Q: A phenylalanine sits on a helix of the target, a putative pterin-4-alpha-carbinolamine dehydratase. How does a nanobody meet it?

Target: MAALLNDAEIEERLGDLTGWTRQGNEIRKTFQLPSFPSAIAFVVNVAFLAEAAGHHPDIDIRWRKVTLSLSTHDAGGLTGKDFDLAAQIDEII

Starting nanobody: QVQLQESGGGLVQAGGSLRLSCAASGSLFGILGMGWYRQAPGKQRELVAAINFGDDTMYANSVKGRFTISRDNAANTVYLQMNSLKPEDTAVYYCNVLKLEPGFRLVFYWGQGTQVTVSS

This is the structural model for those sequences.
Amino acid sequence: MAALLNDAEIEERLGDLTGWTRQGNEIRKTFQLPSFPSAIAFVVNVAFLAEAAGHHPDIDIRWRKVTLSLSTHDAGGLTGKDFDLAAQIDEII
Amino acid sequence: QVQLQESGGGLVQAGGSLRLSCAASGSLFGILGMGWYRQAPGKQRELVAAINFGDDTMYANSVKGRFTISRDNAANTVYLQMNSLKPEDTAVYYCNVLKLEPGFRLVFYWGQGTQVTVSS
């Protein structure tokens, strides 16, 4: 089980990412893709990364906008898994 | 409802090449993408390469420039061409597919794995 990060660790990890924001026990980012099919294709790529990590985001698709939310629910907050997957997802685009 | 058959694994010397194949059969409507993963003993499984329905490809940084994922839609087969192999590429390689099933379920189906061993 991954260890919970404290507030200082979370802020440090957020500083290393671009466009991710903290909302309580989640981090969240909205991606805008060039078209609806591209948004769906992006979500498919996110699924492959998430499956490898054993860690899966909440995914909201509104036409060309995809909002990803990451949290480690069984730990009750944010862990390194959330930030590691966020970094990998940023590399898709 | 999807069956995956991997082939092409084996023992190869460093610097060599292998081509992995993964043939999909069964109920193939709704496949959104295909991928290759690997897991070495004592290590976490990692994504090696994936290709989605839009032909967008992804590669792990450790294999970029050496490995190429491709697919043949007529044969329902995904390939992984592995060039310039290194001992650190030694792992069991698994293919999978992401399929949309009835009831709006996204399901990964996995192959059984094929061993790749790269000797120095």

A: That residue is Phe48, surrounded by the binder's Tyr37, Leu47, Ala50, Leu98 and Phe108. Numbering is sequential along each chain, not an antibody scheme. Every structure and verdict here comes from computer prediction, with no laboratory measurement behind it.

Q: Mutations are always in the binder, and comparisons are with the running best. What about L32Y, N52T and D56F?

A: Leu32 rests on the target's Val44. Asn52 packs against Ala41 and Val44 and hydrogen-bonds to Asn45 and the Ala41 backbone, while Asp56 grazes Ala41 and Asn45. The variant underperforms badly in silico. It has no reliable pose; shorter threonine may miss asparagine's hydrogen bonds.

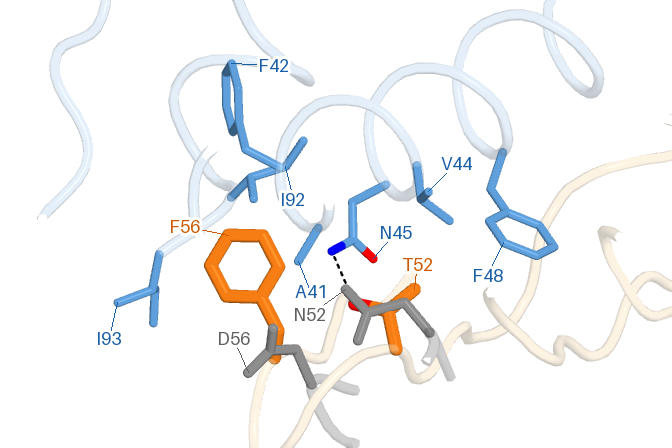
N52T and D56F near the target's Ala41, Val44 and Asn45, with old side chains gray, new ones orange and target residues blue. Only one of the repeated predictions is pictured each time, with dashes for its possible hydrogen bonds; some don't hold up in repeat predictions, and the text doesn't count them.

Q: And G35A, N52I and D56N?

A: These change the same two CDR2 positions plus Gly35, which brushes the target's Phe48. The set is predicted to be deleterious. Its placement is uncertain, and isoleucine's side chain cannot hydrogen-bond.

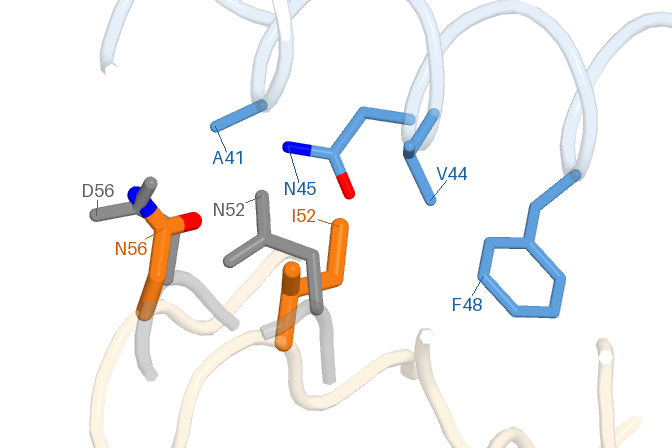
N52I and D56N beside the target's Ala41 and Asn45.

Q: What if L32Y comes with G33M and D56T?

A: Alongside Leu32 and Asp56, this replaces Gly33, which lightly touches the target's Val44 and Phe48. It is predicted to be strongly deleterious. No convincing complex emerges, perhaps because two enlarged side chains crowd the helix.

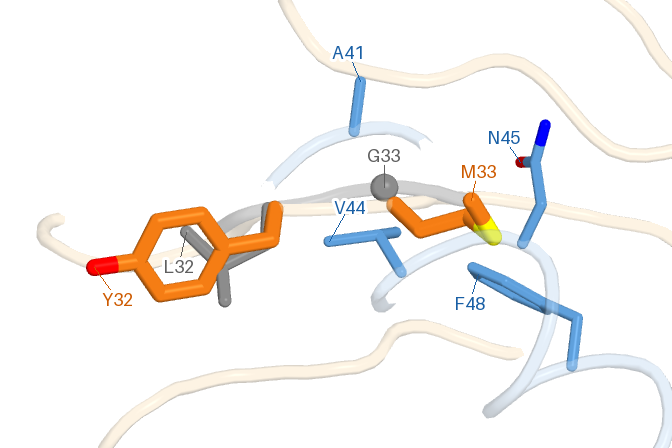
L32Y and G33M overlaid on the earlier pose, near the target's Val44 and Phe48.

Q: M34A alone?

A: Met34 only skims the target's Phe48. The mutation is predicted to be neutral and is not kept. Alanine skims it too, suggesting that this side chain contributes little to the interface.

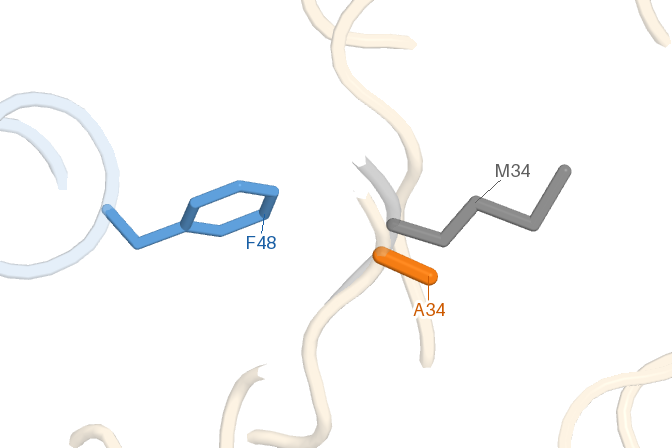
M34A beside the target's Phe48.

Q: How do N52D, F53R and F108M fare?

A: Besides Asn52, they replace Phe53, lying on the target's Ile40, Ala41 and Val44, and Phe108, lying on Ala47, Phe48 and Glu51. The variant underperforms heavily in silico. The pose is unresolved; two new charges plausibly suit that nonpolar stretch poorly.

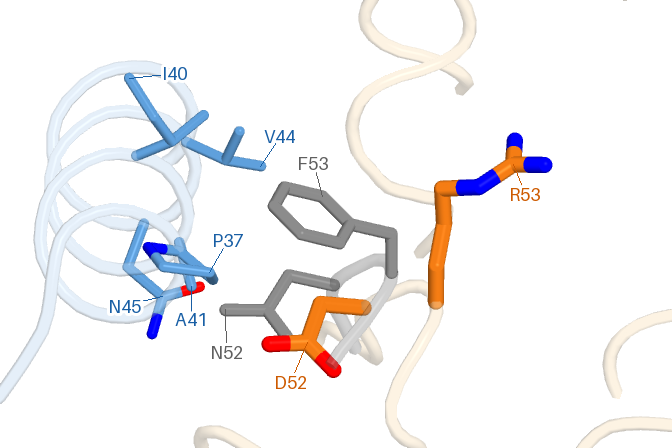
N52D and F53R overlaid on the earlier pose, near the target's Ile40, Ala41 and Asn45.

Q: L32F, F53Y and D56V?

A: Leu32 and Phe53 share the target's Val44, and Asp56 is peripheral. The combination is predicted to be very deleterious. It gives no trustworthy pose, though extra bulk around Val44 is one possible cause.

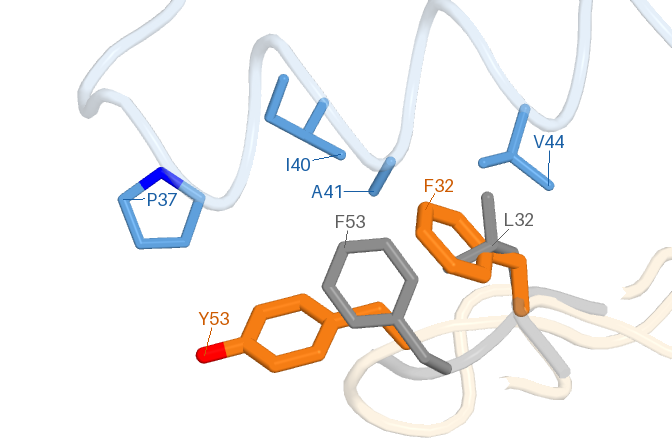
F53Y and L32F near the target's Ile40 and Val44.

Q: What about M58L, V107T and F108W?

A: Met58 touches the target's Asn45, Leu49 and Ile92, Val107 has no regular partner, and Phe108 covers Ala47, Phe48 and Glu51. This variant outperforms the start in silico and becomes the running best. Trp108 keeps those partners and adds a hydrogen bond to Glu51, while Leu58 loses Ile92, Leu98 stops packing on Phe48, and Thr107 stays clear. The new bond may help, but its share is not isolated.

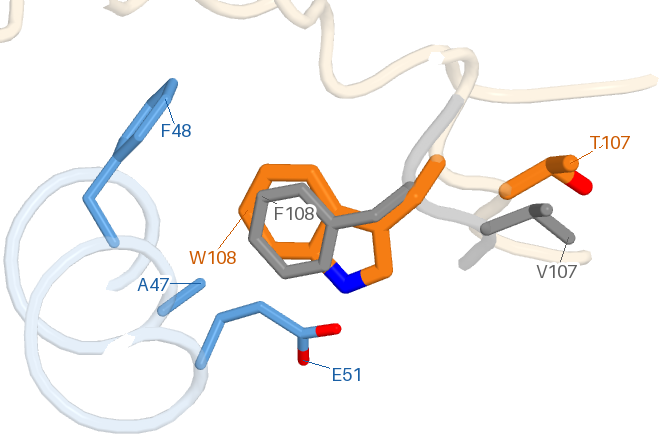
F108W and V107T with the target's Ala47, Phe48 and Glu51.

Q: D56W by itself?

A: Asp56 still just grazes the target's Ala41 and Asn45. The mutation is predicted to be deleterious. Yet tryptophan packs against the target's Leu33, Ala41, Phe42, Ile92 and Ile93. These contacts do not explain the result, and they show that touching more need not help.

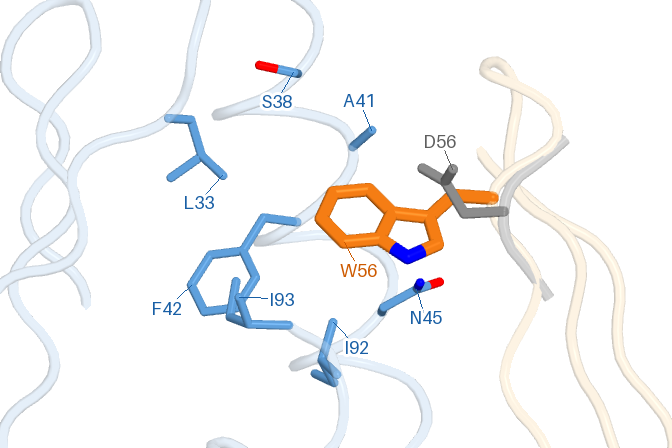
D56W among the target's Leu33, Phe42, Ile92 and Ile93.

Q: A50G, F53E and L58Y?

A: Ala50 sits against the target's Phe48, Phe53 on the Ile40 patch, and Leu58 on Asn45 and Leu49. In silico, the variant underperforms by a wide margin. No dependable pose results. Glycine removes a packing methyl, and glutamate brings charge to a greasy surface; either could hurt.

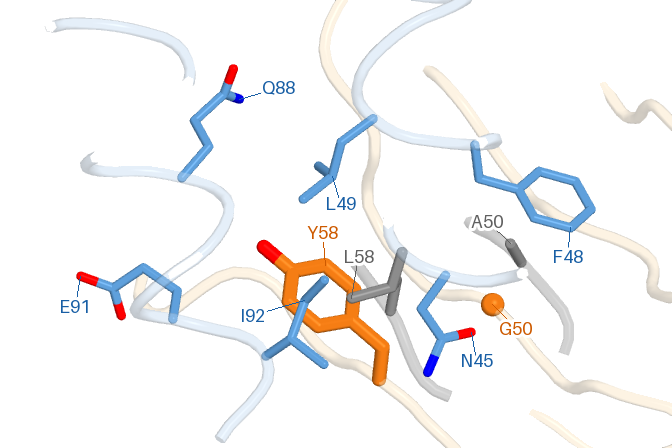
L58Y and A50G near the target's Asn45, Phe48 and Leu49.

Q: A50L, N96I and W108I?

A: All three original residues border the target's Phe48, Asn96 only faintly, and Trp108 also bonds to Glu51. The predicted effect is severely deleterious. The docking is uncertain, but reshaping several walls of the pocket around Phe48 may spoil its fit.

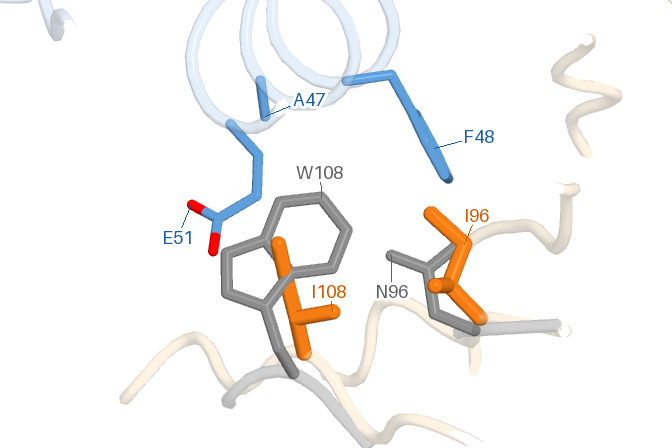
W108I and N96I overlaid on the earlier pose, near the target's Phe48 and Glu51.

Q: F53Y, E101P and W108F?

A: Phe53 covers the target's Ile40 patch, Glu101 has no stable contact, and Trp108 lies on Ala47, Phe48 and Glu51. The variant underperforms in silico. Phe108 keeps that packing without the hydrogen bond, Leu98 gains Val44 and Phe48, and Pro101 stays clear. Tyr53 loses steady contact altogether, a plausible cause.

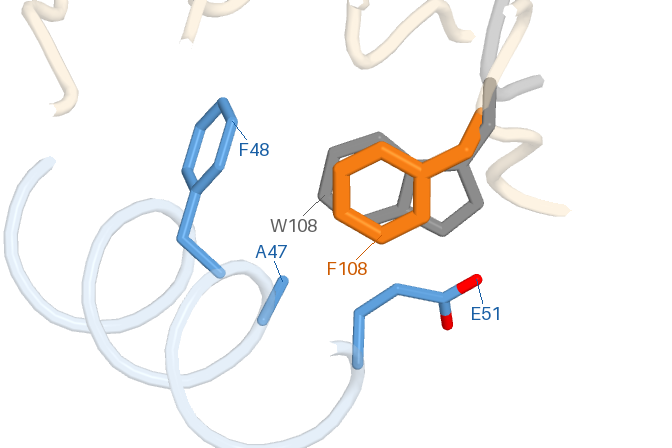
W108F against the target's Ala47, Phe48 and Glu51.

Q: A50K, F53P and N96V?

A: Ala50 and Asn96 flank the target's Phe48, and Phe53 reaches Ile40, Ala41 and Val44. Together the mutations are predicted to be highly deleterious. The model finds no firm arrangement. Lysine is probably too long and charged for alanine's niche, and proline may distort the loop.

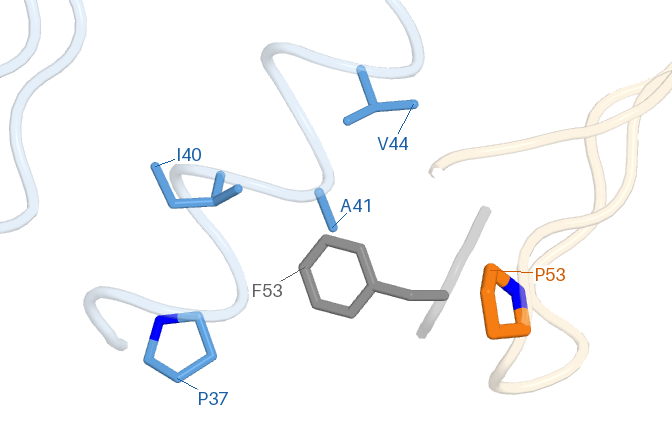
F53P near the target's Ile40, Ala41 and Val44.

Q: F53W, L98K and W108R?

A: These replace both aromatic contacts just discussed, Phe53 and Trp108, plus Leu98, now only brushing the target's Val44 and Ala47. The variant underperforms drastically in silico. With no credible pose, one can only suspect the two positive charges near Phe48 or the larger ring.

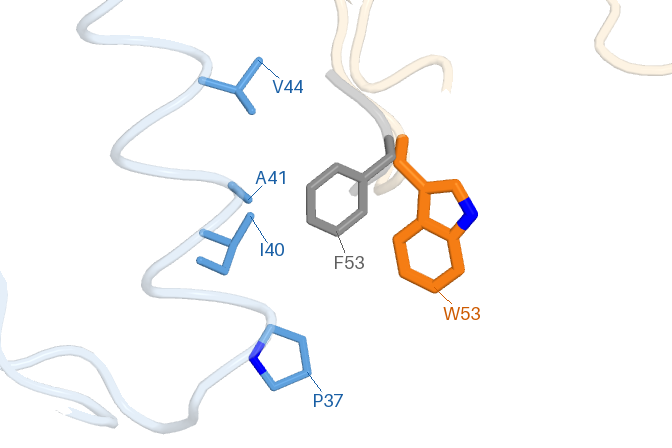
F53W overlaid on the earlier pose, near the target's Ile40, Ala41 and Val44.

Q: G54L alone?

A: Gly54 has no lasting contact with the target. The mutation is predicted to be strongly beneficial, giving a new running best. Leucine packs onto the target's Pro37 and Ala41, probably extending the nonpolar surface that neighbouring Phe53 already covers. As a single change, it can take the credit.

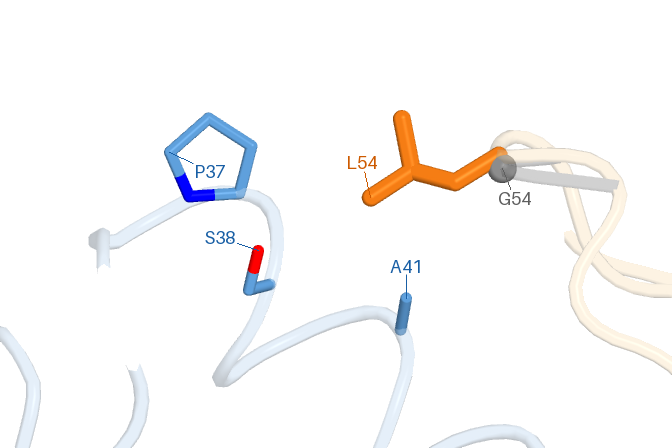
G54L beside the target's Pro37, Ser38 and Ala41.

Q: M34V, F53I and L58I?

A: Met34 skims the target's Phe48, Phe53 lies on the Ile40 patch, and Leu58 meets Asn45 and Leu49. This set underperforms markedly in silico. Val34 still skims Phe48 and Ile58 adds Ile92, but Ile53 holds no steady contact. Being hydrophobic may not suffice there without phenylalanine's shape.

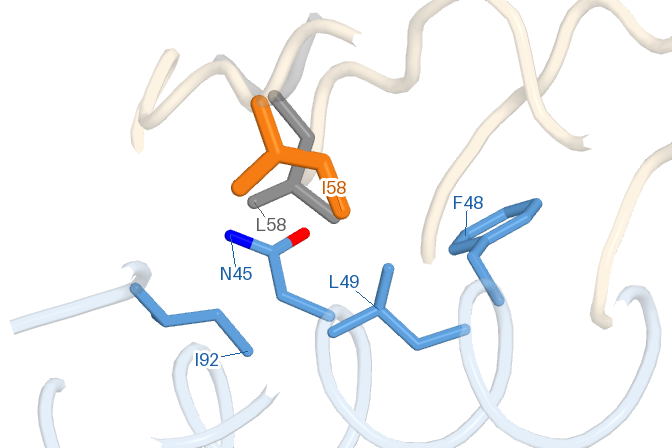
L58I with the target's Asn45, Leu49 and Ile92.

Q: G33T, D56V and L98Y?

A: All the original contacts are light: Gly33 with the target's Val44 and Phe48, Asp56 with Ala41 and Asn45, and Leu98 with Val44 and Ala47. The trio is predicted to be sharply deleterious. Its pose is undetermined; lightly touching positions may still lack room for bigger side chains.

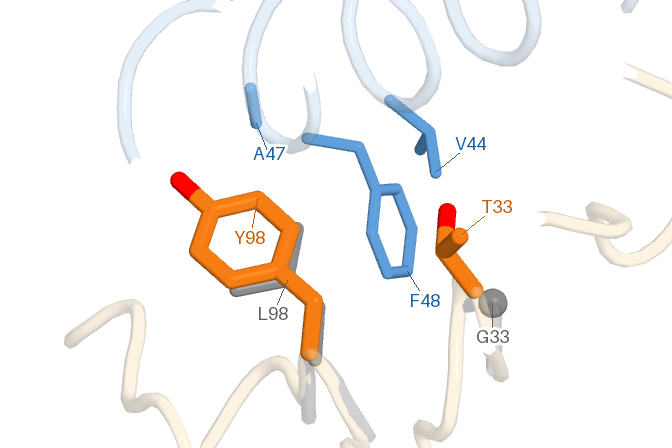
L98Y and G33T overlaid on the earlier pose, near the target's Val44, Ala47 and Phe48.

Q: D56E, L58I and W108F?

A: Asp56 grazes the target's Ala41 and Asn45, Leu58 packs on Asn45 and Leu49, and Trp108 covers Ala47, Phe48 and Glu51. The variant outperforms the running best in silico and replaces it. The new residues keep those partners, minus the Glu51 hydrogen bond. Leu54 loses Pro37 and Asn52 stops packing on Ala41, but Leu98 settles onto Val44 and Phe48. That may help, although the same shift accompanies W108F in a variant that underperforms, so no one mutation earns the credit.

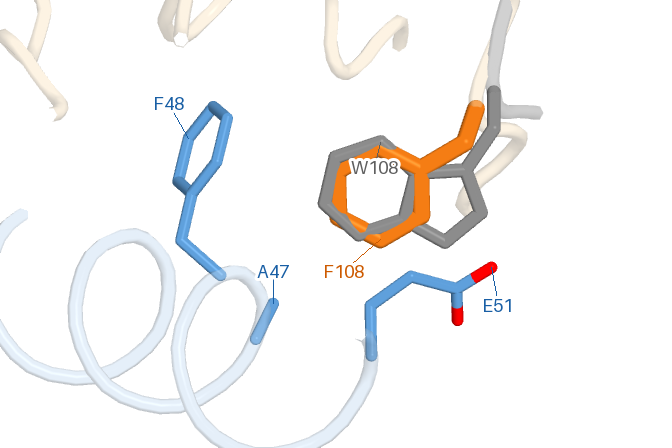
W108F beside the target's Ala47, Phe48 and Glu51.

Q: M34Y, G35E and N52M?

A: Met34 and Gly35 brush the target's Phe48, while Asn52 touches Val44 and bonds to Ala41 and Asn45. The prediction is strongly deleterious. No reliable complex forms in the model. Methionine cannot reproduce the amide's bonds, and glutamate may force charge against Phe48.

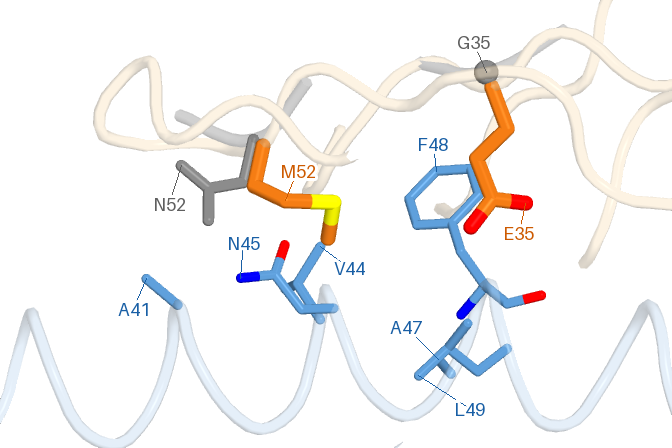
N52M and G35E overlaid on the earlier pose, near the target's Ala41, Asn45 and Phe48.

Q: Which design is best overall?

A: The one carrying G54L, D56E, M58I and V107T, with Phe108 restored. It far outperforms the start in silico, with a confidently predicted interface.

Final nanobody: QVQLQESGGGLVQAGGSLRLSCAASGSLFGILGMGWYRQAPGKQRELVAAINFLDETIYANSVKGRFTISRDNAANTVYLQMNSLKPEDTAVYYCNVLKLEPGFRLTFYWGQGTQVTVSS

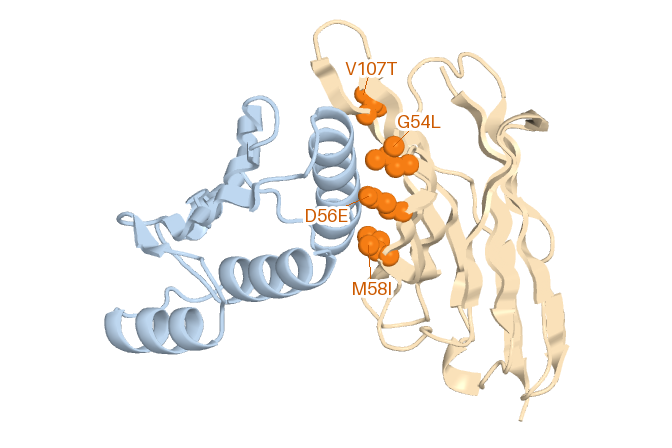
The final complex, with the target pale blue, the binder pale orange and side chains differing from the start as orange spheres.

Q: What does this target want from a binder?

A: The predictions favor a snug, mostly nonpolar pocket around the target's Phe48, built from the binder's Tyr37, Leu47, small Ala50, Leu98 and an aromatic residue at 108. Tyr37 also hydrogen-bonds to the Phe48 backbone, and Trp110 packs on Glu51; neither is varied here.

Along the helix, they favor the binder's Leu32 on Val44, Phe53 on Ile40, Ala41 and Val44, and Asn52 bonding to Ala41 and Asn45. Leucine at binder position 54 is the clearest single gain, and an aliphatic residue at 58 suits the target's Leu49.

They disfavor tryptophan at 56 and, judging only from combined mutations, replacing Asn52 or Phe53, enlarging Gly33 or Gly35, and bringing charge or bulk close to the target's Phe48.